Designing a nanobody against a Campylobacter flavin reductase family protein

The target is a flavin reductase family protein, or possibly one domain of it, from an unclassified Campylobacter.

Target sequence: MIREVELAKAYRMVNTGPTCLISAKFDGIENAMSASWVCALDYDKISVVVDSGAFTRSLIEKSGYFAVSIPCVKQANLVMKLGFVSRHQNATKMQDVRLFYQEGFDAPLVSDCIAWLVCKVLTNKQNQSEFDLFIGKIVGAWADVRAFEDGRWKFDECKEELRSLHYVAGGEFYTLGKRINVKI

Starting nanobody: QVQLAESGGGLVQAGGSLRLSCAASGRTDDLEVMGWFRQAPGKERDFVAGISWSGSYTYYADSVKGRFTITRDNYKNTLYLQMDSLKPEDTAVYYCKGALGIIGRRSGYDVWGQGTLVTVSS

In silico complex, binder last:
């Protein structure tokens, strides 16, 4: 069950360092790519590195928006595909990738993920040209309440298949371990 | 540097089989993922199959599932594509691709072979 997430709490989705899918749309053309260099920059801002050669980069630059989808364990093969296959060299890349839209937002979200952000690009040409770095303000956030609710991940309370992915290299991923609560 | 060289292409009748090879040389321990792409005359290059360095994750285009098998021999630094039940629409130049990773800044780090022609006659 997908529910809206309070924008002031949405940054917590990426605090755990999950592998993400970055997606965008311009002029009816949609794409998604895998990325792990996604970080909260502020309570309402996300930074993401988007390679200068990525097909998605032009869509982000032209639309002024990007979406962040956080995949779960069931989607490990999808993460590998979206990271390896470029739409520049594969016109059918997105053929079997299910996308959906939330009302009022024209950025595509990847289906069956556990959390989603839509970000408006805060354009900075120097960061983008020198570091491939995009900063976006969070303008929409949603999550599957089985995995994320009330501003917190619930991985101990859901099936392991709904845990986020943390890519290492060569097809290796970790999932997160048990939550620890520190008393003050 | 990493270099990729494909071999095994040729002419085959519909319903036949071919096995493509892609030999990798150089700093091959940097290739996290390898795969096959193909380009038919007058068309854009299209994904065929991919495999991770560990061999645990394989993925195929829908058009080749159940007919093609990708494997990787890290000892020989060689990628294979077994193509069975070939159809005329499989006619294309087949390219081997190697990638350092699936995330981050990848421009200029991907490597391609020069391709091998597969022709499937009816």
């Amino acid at each position: 069950m997908i529910r809206e997430v309070e924008l002031a709490k949405a940054y917590r989705m990426v605090n755990t360092g999950p592998t993400c899918l970055i997606s965008a749309k311009f002029d009816g053309i949609e794409n998604a790519m895998s990325a792990s260099w996604v970080c909260a920059l502020d309570y309402d801002k996300i930074s993401v590195v988007v390679d200068s050669g990525a097909f998605t980069r032009s869509l982000i630059e032209k639309s002024g928006y990007f979406a962040v989808s956080i995949p779960c364990v069931k989607q490990a093969n999808l993460v590998m595909k979206l990271g390896f296959v470029s739409r520049h060299q594969n016109a059918t890349k997105m053929q079997d990738v299910r996308l959906f839209y939330q009302e009022g937002f024209d950025a595509p979200l990847v289906s069956d993920c556990i959390a989603w952000l839509v970000c408006k690009v805060l354009t900075n040409k120097q960061n983008q040209s020198e570091f491939d770095l995009f900063i976006g303000k969070i303008v929409g956030a949603w999550a599957d309440v089985r995995a994320f609710e009330d501003g917190r991940w619930k991985f101990d309370e859901c099936k392991e298949e709904l845990r986020s992915l943390h890519y290492v290299a060569g097809g290796e991923f970790y999932t997160l371990g048990k939550r620890i609560n520190v008393k003050i | 540097q990493v270099q990729l060289a494909e071999s095994g292409g040729g002419l085959v009748q519909a319903g036949g089989s071919l096995r493509l090879s892609c030999a990798a040389s150089g700093r091959t321990d940097d290739l996290e993922v390898m795969g096959w792409f193909r380009q038919a005359p007058g068309k854009e290059r299209d994904f065929v199959a991919g495999i991770s360095w560990s061999g645990s994750y394989t993925y195929y285009a829908d058009s080749v599932k159940g007919r093609f098998t990708i494997t990787r021999d890290n000892y020989k630094n060689t990628l294979y594509l077994q193509m069975d039940s070939l159809k005329p629409e499989d006619t294309a130049v087949y390219y081997c691709k190697g990638a350092l990773g699936i995330i981050g800044r990848r421009s200029g780090y991907d490597v391609w072979g020069q391709g091998t022609l597969v022709t499937v006659s009816s």

The target's site includes a helical stretch bearing M80, G83 and F84, strand residues Y167 and F173, and loops carrying S36, W37, D51, D132 and G170. Numbering is sequential along each chain, rather than an antibody scheme.

All structures and binding effects here are computed, not measured. Each design alters the incumbent, the best nanobody so far, and is compared with it.

1. What follows from E32→S, K97→M and A99→E, when binder E32 hydrogen-bonds to target Y167 and G170, and binder K97 and A99 contact target F84? Prediction: A large loss. No reliable complex emerges, so the cause is uncertain. Removing hydrogen-bonding groups and placing a charge beside F84's ring could both contribute.

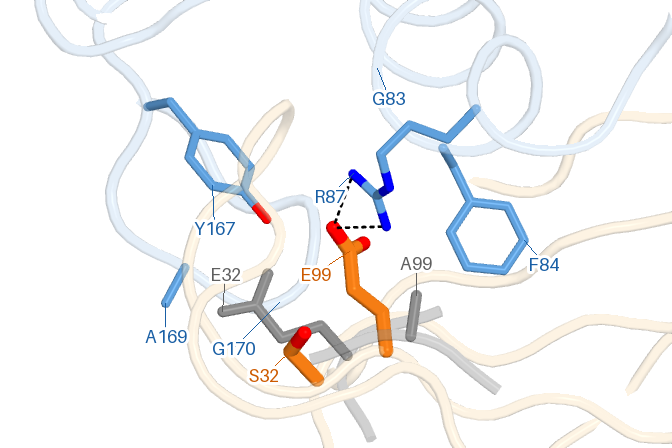
E32→S and A99→E near target F84, Y167 and G170, with old side chains gray, new ones orange and target residues blue. Dashes in these pictures mark polar contacts in a single prediction; a bond that most other predictions lack is treated as absent in the text.

2. How do V33→T, Y57→F and R105→Q fare, given that V33 touches target F84, Y57 meets target N77, M80 and G171, and R105 forms a salt bridge with target D132? Prediction: The set is predicted to be tolerated, without displacing the incumbent. Binder Q105 hydrogen-bonds to the target backbone at S36, W37 and V49, perhaps offsetting the lost salt bridge.

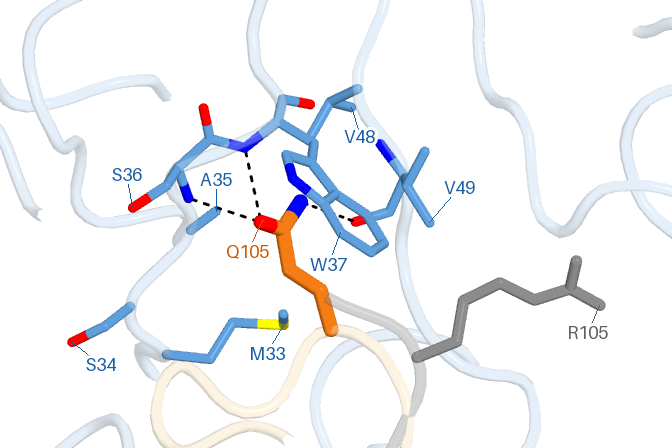
R105→Q beside target S36, W37 and V49.

3. What does V33→W do where the valine rests against target F84? Prediction: Essentially no change, and the incumbent stays. The tryptophan still meets F84 and binder Y57 joins it, but binder F37 and F47 lose that contact. The extra bulk seems merely to redistribute the packing.

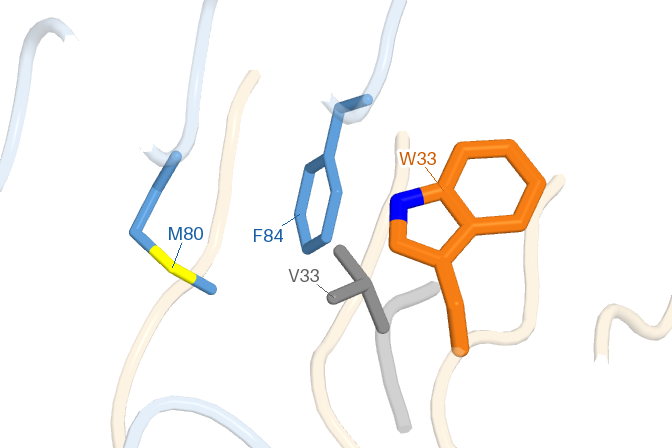
V33→W near target M80 and F84.

4. What about S52→R, I102→Y and S107→Y? Binder S52 grazes target M80, G170 and G171, I102 nestles among target V79, M80, G83, F84 and Y167, and S107 hydrogen-bonds to target D51 and G53. Prediction: A large predicted loss, with no dependable binding arrangement. All three side chains grow, so crowding is plausible, but no single replacement can be blamed.

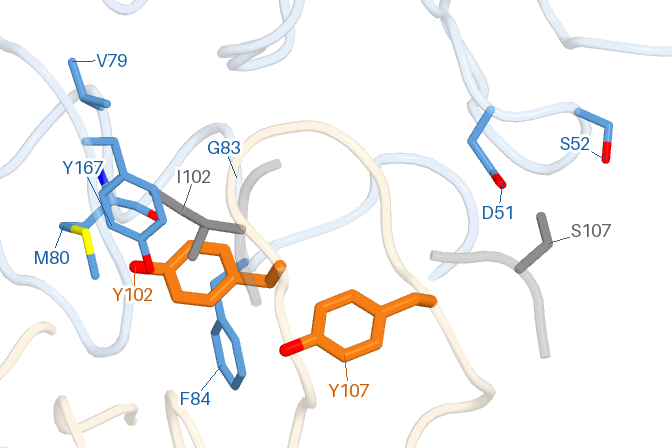
I102→Y and S107→Y with target D51, M80, F84 and Y167.

5. How do I102→F, I103→P, R105→W and S107→D change CDR3? The old residues contact, respectively, target M80 and F84; S34 through S36 and Y167; W37 and D132; and D51 and G53. Prediction: The combination is predicted to be damaging. Binder F102 retains some packing, but the other new residues only brush the target. Losing the D132 salt bridge and hydrogen bonds to target D51 probably contributes.

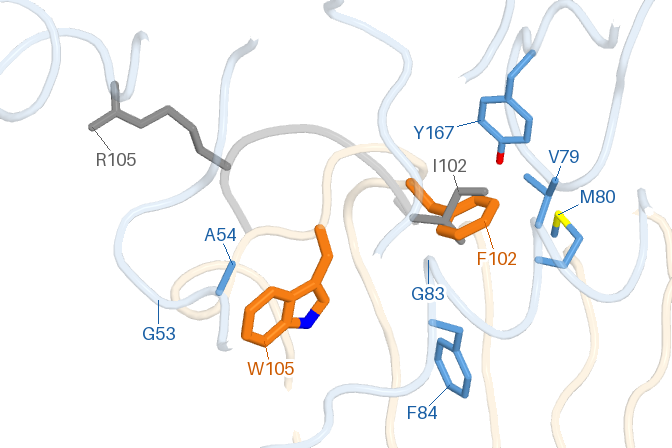
R105→W and I102→F near target M80, F84 and Y167, with the old binder overlaid on the new pose.

6. What does I102→P do alone, where isoleucine lies between the target's helix and Y167? Prediction: A loss. Proline contacts target W37 instead, while binder I103 leaves target A35 and S36. Its constrained backbone may reshape the loop.

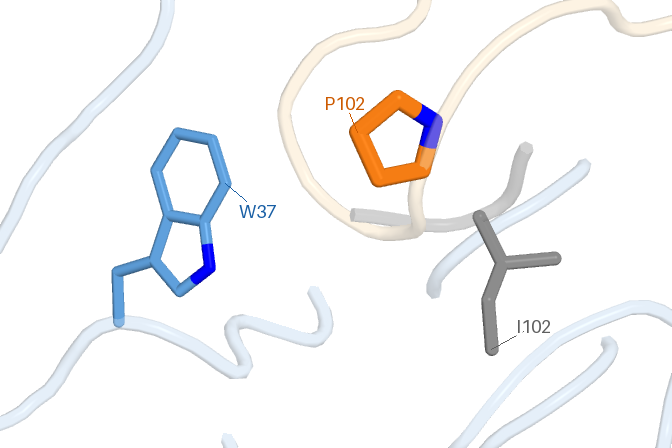
I102→P beside target W37, with the old binder overlaid on the new pose.

7. What is the effect of Y57→F alone, in CDR2, where tyrosine contacts target N77, M80 and G171? Prediction: A gain, making this the incumbent. Phenylalanine keeps N77 and M80 but gives up G171. The hydroxyl had no evident hydrogen-bond partner on the target, so removing it may ease burial of the ring, though the contacts alone do not explain the gain.

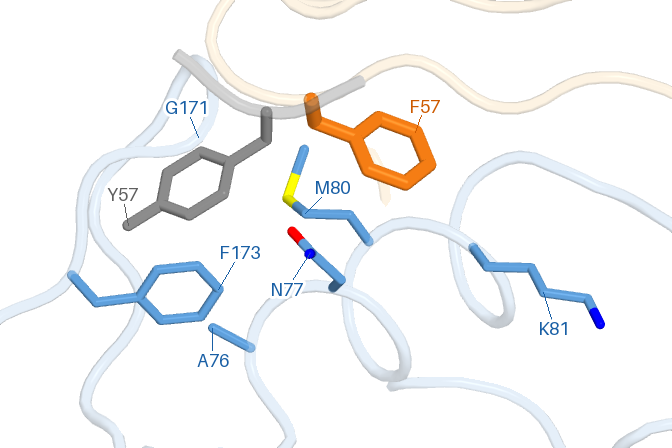
Y57→F near target N77, M80 and G171.

8. How does I103→N fare where isoleucine lies along target S34, A35, S36 and Y167? Prediction: On its own, it is predicted to be damaging. Asparagine hydrogen-bonds to target S36 and touches W37, but leaves Y167, and binder I102 loses target F84. With these neighbours, the new polar bonds apparently fail to repay the lost packing.

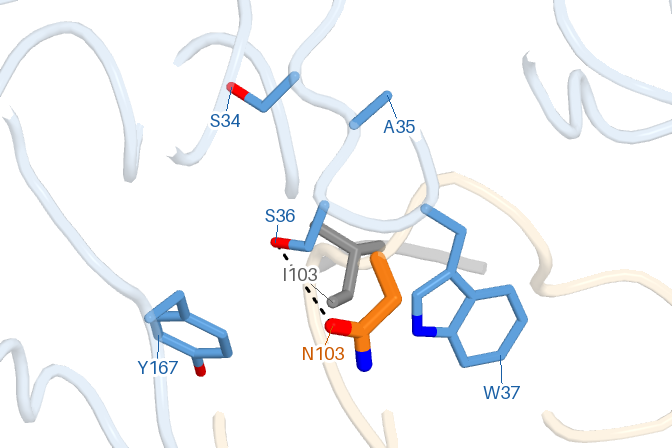
I103→N beside target S36, W37 and Y167.

9. What comes of E32→F, A99→M, R106→Y and S107→Y? E32 hydrogen-bonds to target Y167 and G170, A99 touches target F84, and R106 and S107 hydrogen-bond to target D51. Prediction: A predicted loss. Both tyrosines retain backbone bonds to D51, but the side-chain bonds of binder E32 and S107 vanish, and binder I102 slips off the target helix. The aromatic rings may be poor substitutes for those polar groups.

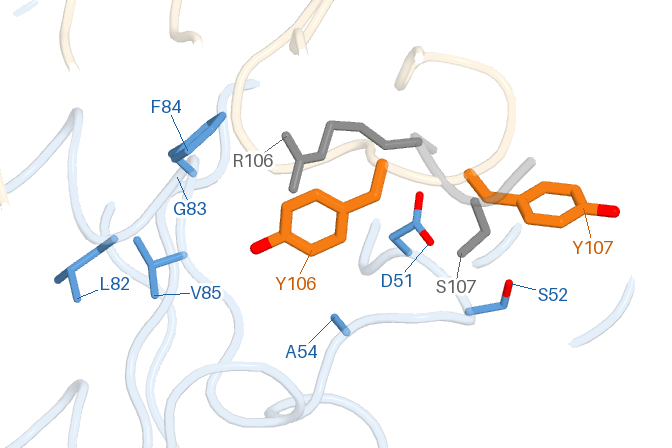
R106→Y and S107→Y near target D51, S52 and G83.

10. What happens with I102→A, at the position touching target V79, M80, G83, F84 and Y167? Prediction: The replacement is predicted to be tolerated, and the incumbent stands. Alanine keeps only F84, while binder I103 picks up target T19 and F173. Repacking may compensate, which suggests proline's problem was more than its small size.

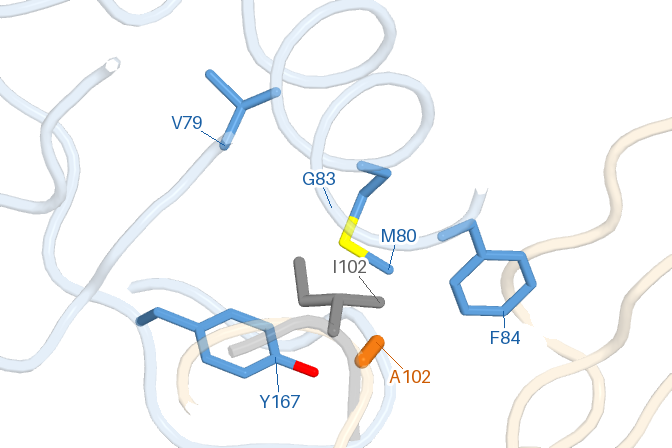
I102→A among target M80, F84 and Y167.

11. How do V33→N, I102→L, I103→N and R105→K act together? V33 meets target F84, I102 the target helix, I103 target S34 through S36, and R105 target W37 and D132. Prediction: The set is predicted to be advantageous and becomes the incumbent. Binder N33 hydrogen-bonds to target Y167. L102 reaches target F173 and bonds through its backbone to S36, N103 touches target W37, and K105 preserves the salt bridge. Asparagine at 103 was unfavorable alone, so its effect may depend on its neighbours, or the other replacements may outweigh it.

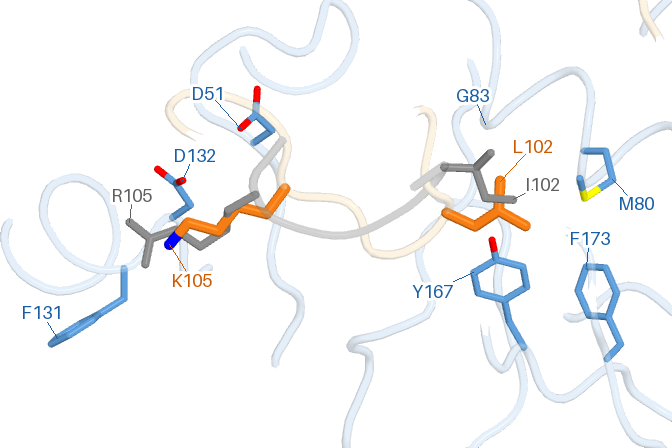
I102→L and R105→K with target M80, D132, Y167 and F173.

12. What of Y59→I, G101→L, N103→Y and S107→K? Y59 contacts target K81 and V85, G101 skims target G83, N103 meets target W37, and S107 hydrogen-bonds to target D51 and S52. Prediction: The result is a loss. Binder Y103 adds contacts with target Y167 and V168, but K107 keeps only the backbone bond to D51. Losing serine's hydroxyl is one possible cause.

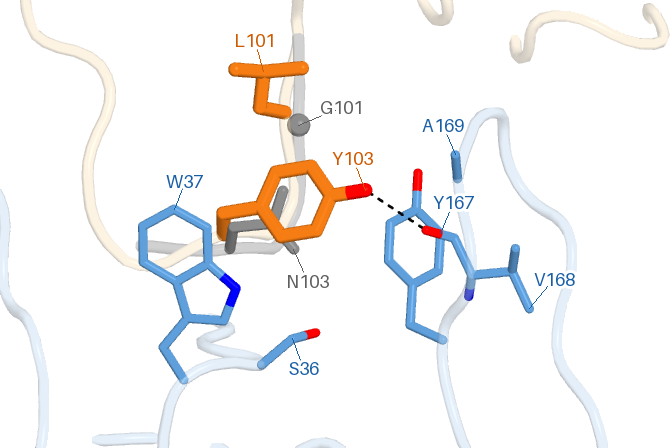
N103→Y and G101→L near target W37, Y167 and V168.

13. What follows from N33→V, N103→T, K105→R and R106→P? N33 hydrogen-bonds to target Y167, N103 touches target W37, K105 pairs with target D132, and R106 bonds to target D51 and G83. Prediction: The set is predicted to be severely damaging. The salt bridge survives, but binder V33 lacks the Y167 bond and P106 scarcely reaches D51. Proline has no backbone NH to donate, making it a likely, though unisolated, contributor.

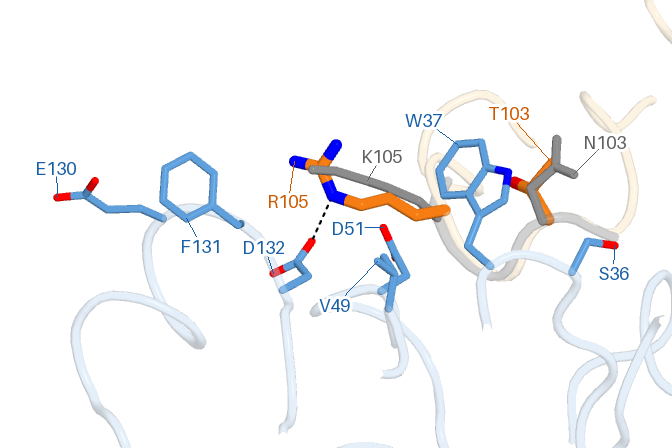
K105→R and N103→T near target W37, D51 and D132.

14. How do N33→R, L102→K and N103→T fare, when N33 contacts target F84 and Y167, L102 sits among target M80, Y167 and F173, and N103 meets target W37? Prediction: A large loss, without a trustworthy model of the complex. Putting positive charges into largely hydrophobic surroundings may be costly, but there are no contacts to confirm this.

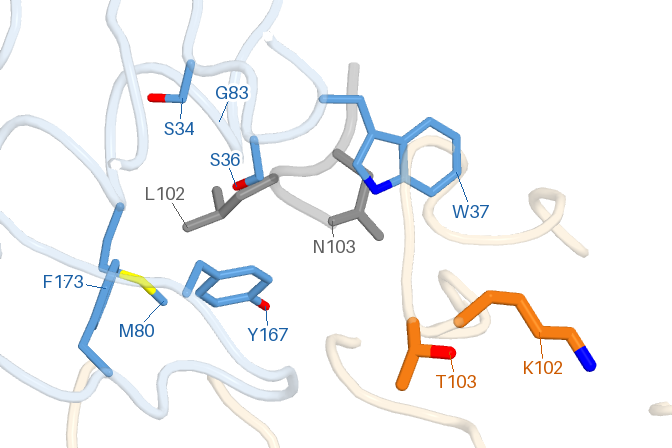
L102→K and N103→T near target W37, M80 and F173, with the variant overlaid on the earlier design's pose.

15. What do T58→I, G101→T and G108→D do, when G101 only grazes target G83 and the others have no lasting contact with the target? Prediction: A gain, and the set is carried forward. The new residues remain peripheral, yet binder N103 gains a backbone hydrogen bond with target S36, and binder R106 a salt bridge with target D51. Replacing glycines may steady CDR3, although the individual effects are unresolved.

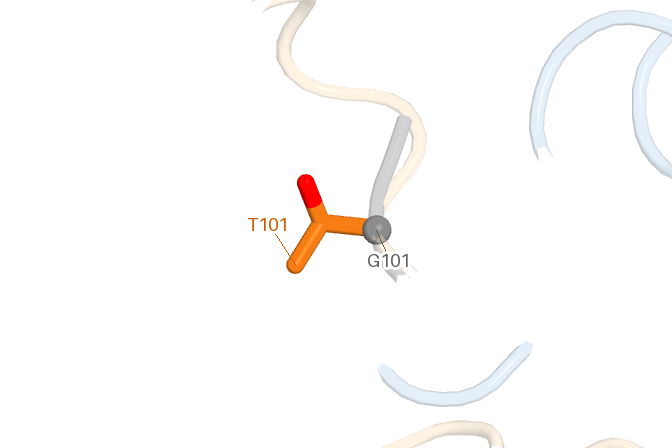
G101→T, with no target residue close enough to be drawn.

Design 15 is the best overall, with a confidently modelled interface and a large predicted gain over the start. It carries V33→N, Y57→F, T58→I, G101→T, I102→L, I103→N, R105→K and G108→D.

Final nanobody: QVQLAESGGGLVQAGGSLRLSCAASGRTDDLENMGWFRQAPGKERDFVAGISWSGSFIYYADSVKGRFTITRDNYKNTLYLQMDSLKPEDTAVYYCKGALTLNGKRSDYDVWGQGTLVTVSS

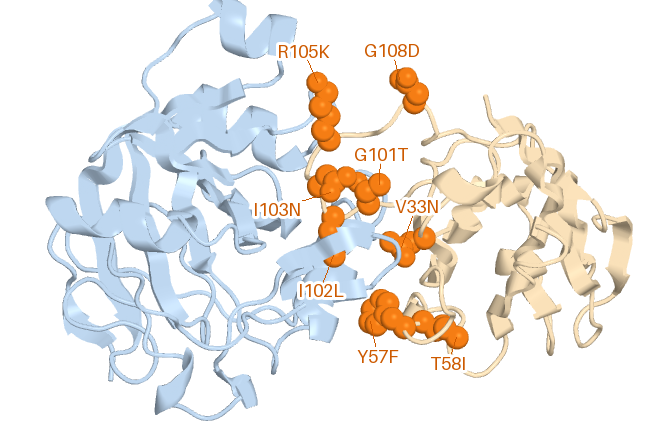
The final complex, with the target pale blue, the binder pale orange and side chains differing from the start as orange spheres.

The predictions favor a binder that covers the target's M80, F84, Y167 and F173 with hydrophobic side chains: phenylalanine at 57 and an aliphatic residue at 102, with L100 alongside. Around these, they favor polar residues, with binder E32 and N33 hydrogen-bonding to target Y167 and the backbone at G170 and G171.

In CDR3, the favored design offers backbone hydrogen bonds to target S36 and D51, positive side chains at 105 and 106 for target D132 and D51, and a small serine at 107. Asparagine at 103 is supported only together with its accompanying replacements.

The predictions disfavor proline at 102. More tentatively, because these came in combinations, they disfavor proline at 103 or 106, aromatic or charged residues at 102, new charges beside target F84, and giving up binder E32 or S107.